# Shaping a minibinder against a lipocalin-family protein

The target was a lipocalin/cytosolic fatty-acid binding domain-containing protein: MKGLAILLLITLSSFSAEKNTPVAKIELKKYAGTWYSLYSIPTIFDKGSRETITRYTLNNEGYYDVLTTYKKPSDETTYSRKSKMFPSEKGQNGELKAQFIWPIKVDYWIIELADDYSYVVVGHPDRKFLFIMSRNQKMAKNVYDEIVARCKAKGYEINKLTSQMH

Our starting point was a 90-residue minibinder: QTLQEAVDIVAEQAKKLPGLDRLDYVFLQFEILLKQANGDEETNAELKKIMKELMKEVIRSQPGGKGMTDEQVDAQAQKVVDFMDAIINQ

Computed backbone of the complex, before any changes:
């Protein structure tokens, strides 16, 4: 009993979720441009939104001017919102700050980025939200399933993922 | 009384935090308290008033806030409170 219980405890205690950390490096110019939000665990800023598209424009001051367009449920009007996004002070890594209204900044962690920048996964240090975004309006199911599995292993509540219905 | 005590605790704890840490703390606590108030208009109004005063302190502490008049600080703090209220109530 004692030896078996010790073995069980050691075996179980060696399991851990994958680390939730931002990617080590991004190229700010390659990250710029248009991203389609395909799936999200929504924030209070985008709850209920559909067909969300975000355009990042790198300005001369070294941060992004952000234009977000979206639709509301049962409404075909396209709405827009302007914001800012600031790269890390420690260089070009995946730890950015989004600013929807001055002076509030929200942690914006790029936790996955395809080598060709075809898709990105954006999360948060406390896992408060998750955005799966693509350069295209569609994503192959197997790619999506693999992304979701990795996000689940990192501790994100993937049962709360919703489609942006592009 | 219990909600007012929670609000007073938030205000006192927020004063102990610097800049952006204060902002994050206040935002989180404000969201929790508004949910607990369950739409009570009088409690919501009191929470928004306190949030506005804390936000004025944050705005004045920012480099971009140094040259702002009291009227400008008040207007910006109100915009922040209105933004948060709209998001939380939706």
């Amino acid at each position: 009993m004692k030896g078996l219980a010790i073995l069980l405890l050691i075996t179980l205690s060696s399991f851990s979720a994958e680390k939730n950390t931002p990617v080590a490096k991004i190229e700010l110019k390659k990250y710029a441009g248009t991203w389609y939000s395909l799936y999200s665990i929504p924030t209070i800023f985008d709850k209920g939104s559909r067909e969300t598209i975000t355009r990042y424009t790198l300005n001369n001051e070294g941060y992004y001017d952000v234009l977000t367009t979206y639709k509301k449920p049962s409404d075909e009007t396209t709405y827009s919102r302007k914001s800012k996004m600031f790269p890390s002070e420690k260089g070009q890594n995946g730890e950015l700050k989004a600013q929807f209204i001055w002076p509030i900044k929200v942690d914006y962690w790029i936790i996955e980025l395809a080598d060709d920048y075809s898709y990105v996964v954006v999360g948060h240090p406390d896992r408060k939200f998750l955005f799966i975004m693509s350069r295209n309006q569609k994503m192959a199911k197997n790619v999506y399933d693999e992304i979701v599995a990795r996000c689940k292993a990192k501790g994100y509540e993937i049962n709360k993922l919703t489609s942006q219905m592009h | 009384q219990t909600l007012q005590e929670a609000v007073d605790i938030v205000a006192e704890q927020a004063k102990k935090l610097p800049g952006l840490d204060r902002l994050d703390y206040v935002f989180l606590q404000f969201e929790i308290l508004l949910k607990q108030a369950n739409g009570d208009e009088e409690t919501n109004a009191e929470l928004k008033k306190i949030m506005k005063e804390l936000m004025k302190e944050v705005i004045r502490s920012q480099p971009g806030g140094k040259g702002m008049t009291d009227e400008q600080v008040d207007a910006q703090a109100q915009k922040v409170v209105d933004f948060m209220d709209a998001i939380i109530n939706q």

The site was largely hydrophobic, formed by two target loops, one carrying Ile44 and Phe45, the other Phe100 through Ile104. The binder's Leu23, Ile59, Gln62, Met68 and Gln76 gathered around target Trp102 and Pro103, while Val80, Phe83 and Ile87, along helix 5, covered the rest.

All the structures and binding effects here were predicted by computation, not measured in a laboratory. Each trial mutated the best design so far, which I'll call the reference, and was compared with it.

## 1. Leu20Phe, Ile59Val and Val80Tyr

We began with the mutant Leu20Phe, Ile59Val and Val80Tyr; predicted binding was greatly diminished. Leu20 had grazed target Pro103, Ile59 had rested on Trp102 and Pro103, and Val80 on Ile101 and Ile104. The variant could not be placed reliably on the target. Crowding by the new rings or lost packing at 59 might explain that, but the effects could not be separated.

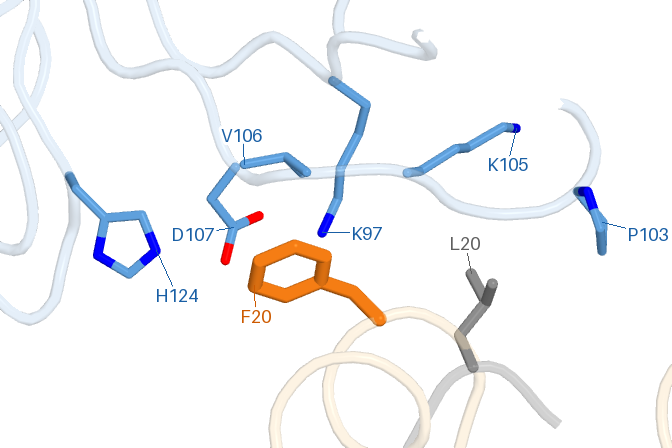
Leu20Phe laid onto the reference pose, with the old side chain gray, the new one orange, and target residues, including Pro103 and Lys105, blue. Here and below, any dashes link polar atoms that lie close in one sampled model; a bond that most other predictions lack is treated as absent in the text.

## 2. Met68Gln

Given Met68Gln, the binder was expected to bind far worse. This loop methionine had leaned against target Trp102, and with glutamine no dependable complex emerged. The two side chains are similar in length, so the likely problem was putting a polar amide where the indole had met a hydrophobic partner.

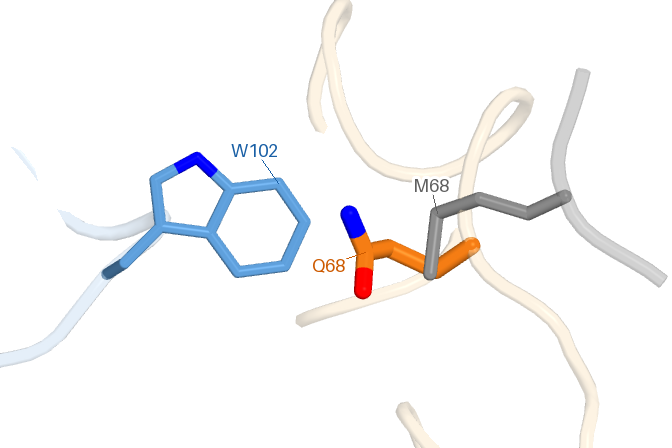
Met68Gln beside target Trp102.

## 3. Ile87Phe

In the Ile87Phe variant, the modelled interaction was strengthened, making this the new reference. Isoleucine, late in helix 5, had touched target Ile44 and Phe45. The binder now shifted, and phenylalanine reached target Phe45, Val106, His124, Lys128 and Phe129, while binder Phe83 picked up Ile104 and Val106. The larger ring presumably filled this partly aromatic patch better, even though binder Glu31 ended up near the like charge of target Asp126.

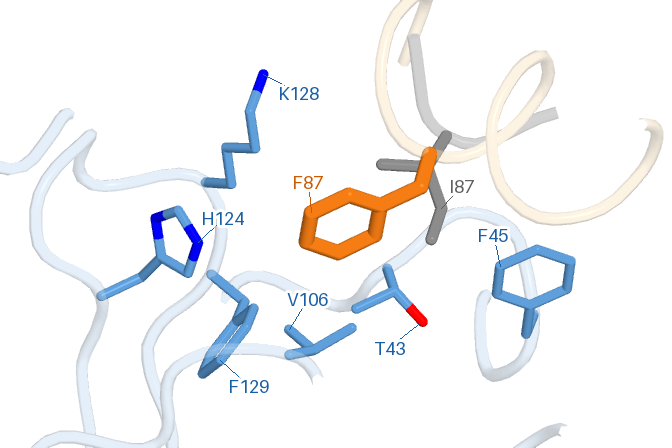
Ile87Phe, with the old binder laid onto the new pose, among target Phe45, Val106, His124, Lys128 and Phe129.

## 4. Gly64Gln, Gly65Val and Phe87Asp

The predicted outcome of Gly64Gln, Gly65Val and Phe87Asp was a large loss of engagement. Both helix 4 glycines had only brushed target Trp102, and the variant found no convincing position. Putting a charge into the patch around target Phe45 was a plausible cause, though losing the glycines' backbone freedom could also have mattered.

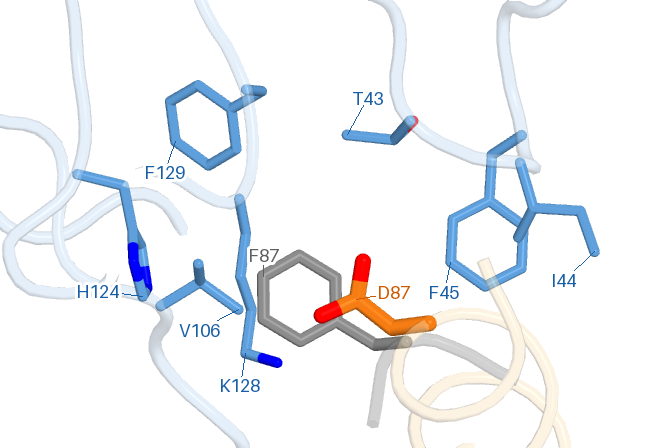
Phe87Asp laid onto the reference pose, near target Phe45, Val106 and Phe129.

## 5. Gly64Lys

The Gly64Lys variant's affinity was estimated to be higher than that of the reference, and the mutation was kept. Where glycine had hardly reached target Trp102, lysine lay against it, although binder Gln62 lost touch with target Pro103. Lysine's long hydrocarbon stem and positive tip both suit an indole ring, and either may have helped.

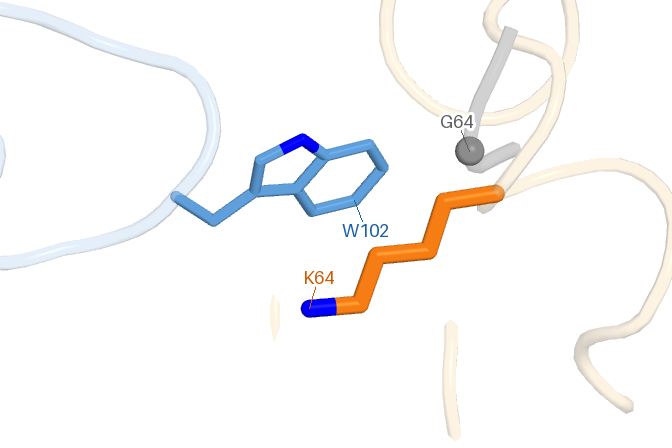
Gly64Lys beside target Trp102.

## 6. Ile59Leu, Lys64Glu and Ala86Arg

Next came the mutant Ile59Leu, Lys64Glu and Ala86Arg; computed binding was diminished. All three positions kept their target partners: Trp102 and Pro103 for 59, Trp102 for 64, and Phe45 for 86. Elsewhere, binder Asp24 lost its salt bridge to target Lys97. Glutamate may suit the electron-rich indole less than lysine does, but the contacts singled out no cause.

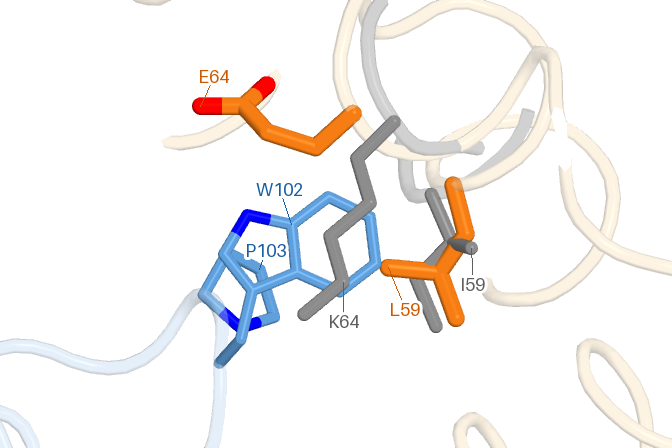
Ile59Leu and Lys64Glu with target Trp102 and Pro103.

## 7. Glu31Trp, Gln76Leu and Phe83Leu

With Glu31Trp, Gln76Leu and Phe83Leu, the binder was predicted to bind much worse, and its placement became uncertain. Gln76 had hydrogen-bonded to the backbone of target Trp102, which a leucine side chain cannot do. Phe83 had nestled among target Phe45, Phe100, Ile101, Ile104 and Val106. Disturbing these contacts, or adding bulk at 31, perhaps outweighed any relief from removing the charge near target Asp126.

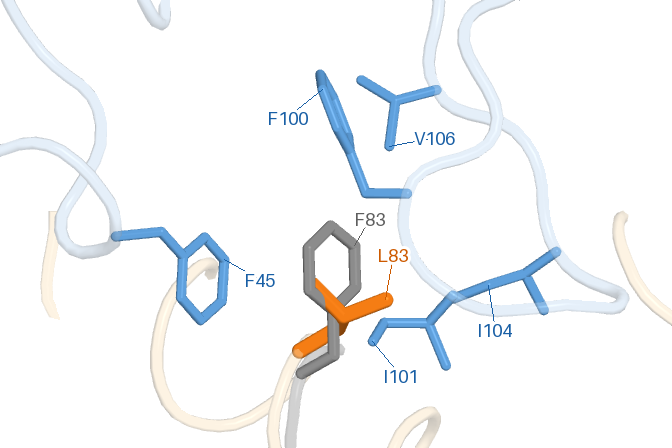
Phe83Leu laid onto the reference pose, among target Phe45, Phe100, Ile101, Ile104 and Val106.

## 8. Gln76Met, Phe83Glu and Ile88Gln

In the variant with Gln76Met, Phe83Glu and Ile88Gln, the predicted interaction was severely weakened. No trustworthy arrangement remained to inspect. Ile88 had merely skimmed target Lys128, so I would first suspect the carboxylate at 83, facing the target's hydrophobic cluster. However, methionine at 76 also gave up the amide that had bonded to target Trp102.

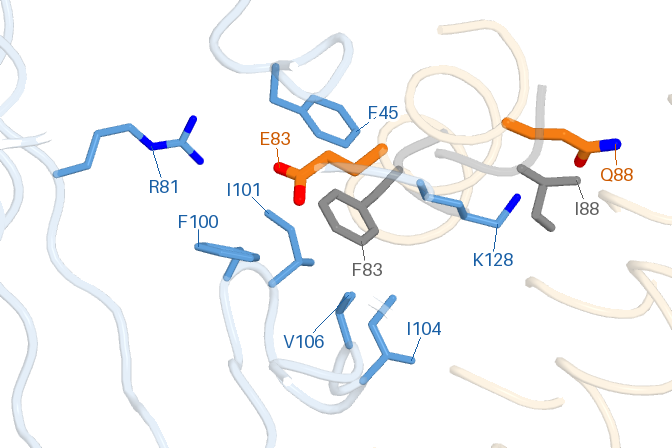
Phe83Glu and Ile88Gln laid onto the reference pose, with target residues including Phe45, Ile101 and Lys128.

## 9. Phe87Asp

The computed outcome of Phe87Asp alone was a large loss of engagement. Phenylalanine had contacted target Phe45, Val106, Lys128 and Phe129, whereas aspartate touched only Ile44. The binder shifted, pulling its Leu23 off target Pro103 and its Asp24 off target Lys97. One mutation from trial 4 was thus enough for a steep decline, probably because a short, charged group could not cover this nonpolar surface.

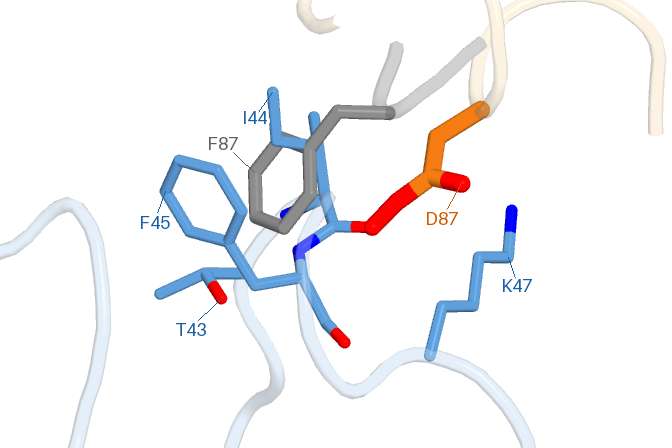
Phe87Asp, with the old binder laid onto the new pose, near target Thr43, Ile44, Phe45 and Lys47.

## 10. Lys64Val, Met84Gln and Ala86Tyr

With Lys64Val, Met84Gln and Ala86Tyr, affinity was estimated to be far below that of the reference. The original residues had met target Trp102, Ile104 and Phe45, respectively, and the variant gave no reliable complex. Shorter reach at 64, polarity at 84 and bulk at 86 were all possible causes.

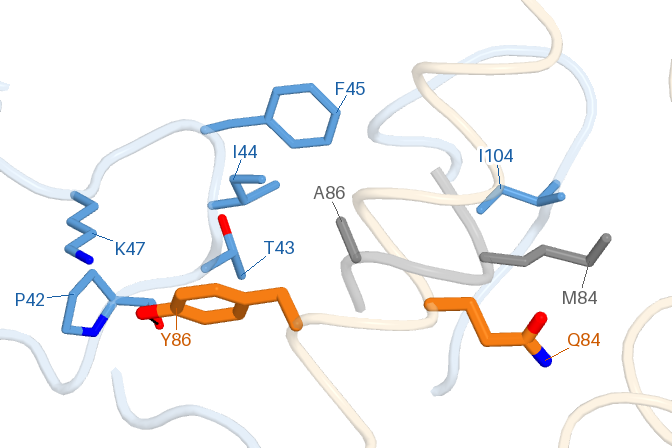
Ala86Tyr and Met84Gln near target Ile44, Phe45 and Ile104.

## 11. Phe83Ile

Given Phe83Ile, the binder was expected to bind far worse. Isoleucine kept target Phe45 and Ile101 and added Ile44, but lost Phe100, Ile104 and Val106. Binder Ala86 and Phe87 also came away from target Phe45. Hydrophobicity alone was apparently insufficient: the broad ring seemed necessary to span the cluster and keep its neighbours seated.

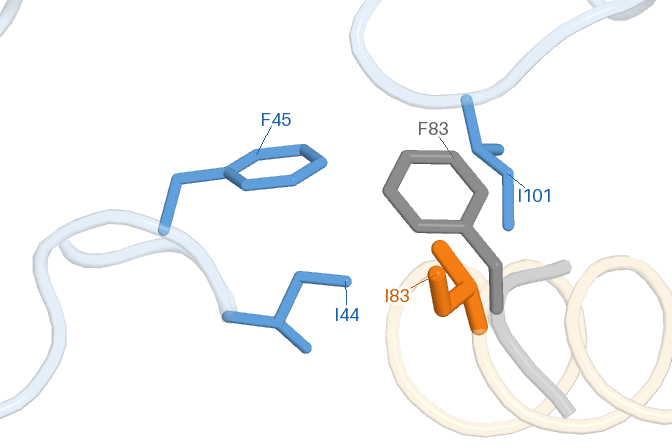
Phe83Ile, with the old binder laid onto the new pose, beside target Ile44, Phe45 and Ile101.

## 12. Glu31Arg, Val80Ile and Phe87Arg

This mutant combined Glu31Arg, Val80Ile and Phe87Arg; predicted binding was sharply diminished. In a shifted complex, Arg31 touched target Ile44, and Ile80 reached Ile101 as well as Ile104. Arg87, however, kept only Phe45 of the ring's partners and approached the like charge of target Arg81, while binder Phe83 lost target Ile104. Lost packing and repulsion plausibly outweighed the gains, which included a salt bridge from binder Asp24 to target Lys128.

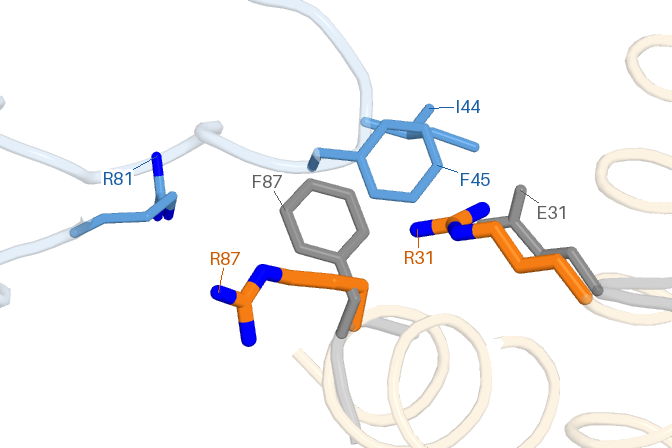
Phe87Arg and Glu31Arg, with the old binder laid onto the new pose, near target Ile44, Phe45 and Arg81.

## 13. Asp24Ala, Lys64Ile and Ala86Val

In the variant with Asp24Ala, Lys64Ile and Ala86Val, the modelled interaction was greatly weakened, leaving no credible placement. Alanine removed the charge that had paired with target Lys97, while branched side chains replaced those facing target Trp102 and Phe45. Any of the three might have been responsible.

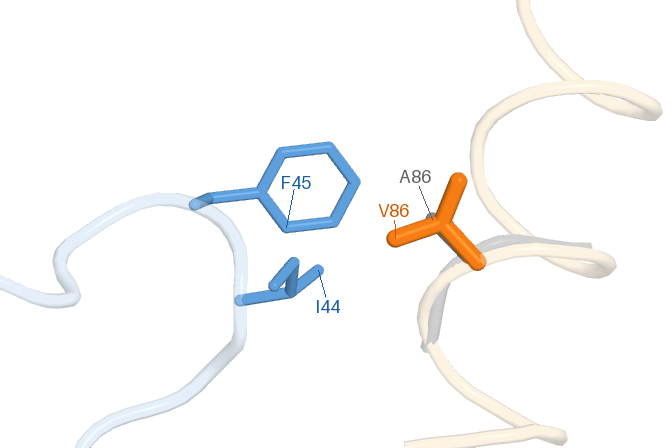
Ala86Val beside target Ile44 and Phe45.

## 14. Leu20Asp, Gln76Arg and Gln90Asn

The predicted outcome of Leu20Asp, Gln76Arg and Gln90Asn was improved engagement, and all three were carried forward. On helix 2, Leu20 had grazed target Glu89 and Lys105; aspartate formed a salt bridge with that lysine, and binder Phe27 gained target Ile104. Arg76 still lay against target Trp102, though without the backbone hydrogen bond. Asn90 lost packing against target Ile44 but kept hydrogen bonds to the backbones of Ile44 and Lys128. The new charge pair was an attractive explanation, though never tested alone.

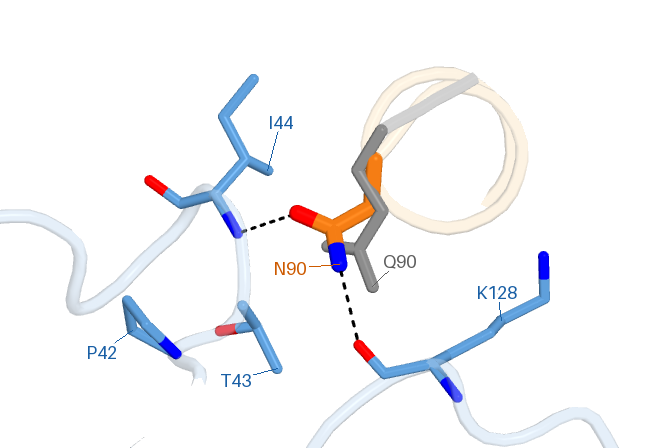
Gln90Asn with target Pro42, Thr43, Ile44 and Lys128.

## 15. Leu23Ala, Gln62Tyr and Asn90Gln

With Leu23Ala, Gln62Tyr and Asn90Gln, affinity was estimated to exceed that of the reference, and the set was kept. Ala23 touched target Ile104 as well as Pro103, Tyr62 added Pro103 to Trp102, and the restored Gln90 regained packing against Ile44. Binder Asp24 moved from target Lys97 to Lys105, making a salt bridge and a backbone hydrogen bond, as Asp20 lost its packing there. The smaller alanine may have let helix 2 settle closer, but no single mutation could be credited.

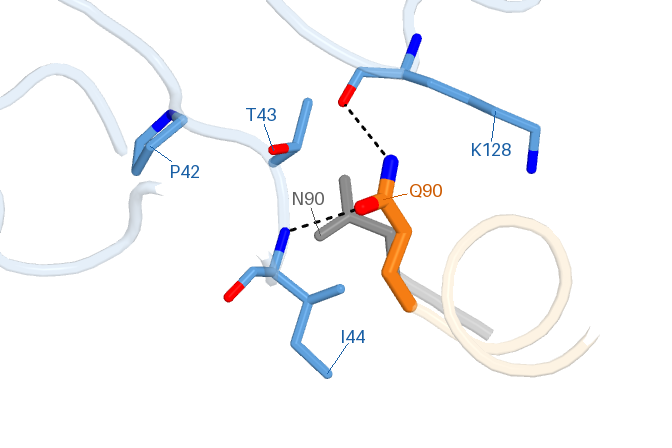
Asn90Gln with target Pro42, Thr43, Ile44 and Lys128.

## What this target wants from a binder

The best design overall came from trial 15: QTLQEAVDIVAEQAKKLPGDDRADYVFLQFEILLKQANGDEETNAELKKIMKELMKEVIRSYPKGKGMTDEQVDARAQKVVDFMDAFINQ

It differed from the start by Leu20Asp, Leu23Ala, Gln62Tyr, Gly64Lys, Gln76Arg and Ile87Phe. It was predicted to bind far better, with a confidently modelled interface.

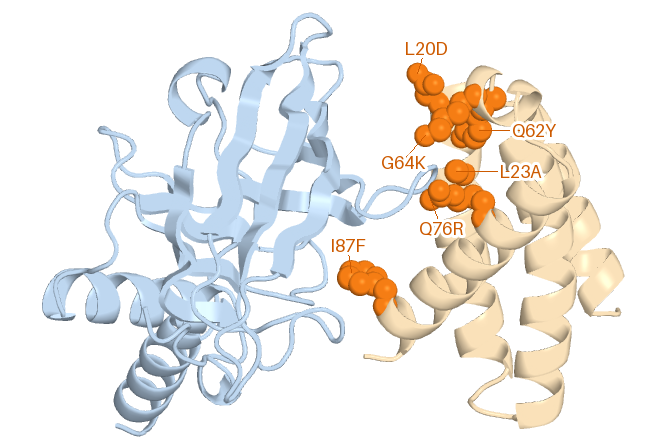
The final complex, with the target pale blue, the binder pale orange, and side chains that differ from the start as orange spheres.

So what should you take away? The predictions favored phenylalanine at binder positions 83 and 87, spanning the hydrophobic surface around target Phe45 and Val106. Around target Trp102, they favored methionine at 68 and lysine at 64. Single mutations supported all four choices.

On less direct evidence, they favored Ile59, Tyr62 and Arg76 around the same tryptophan, a small residue at 23, and nonpolar Val80 and Met84 against target Ile104. At the edges, they favored a helix 2 aspartate facing target Lys105 and an amide at 90 bonding to the target backbone.

They argued against glutamine at 68, a charge at 87, and replacing the ring at 83, even with a hydrophobic side chain such as isoleucine.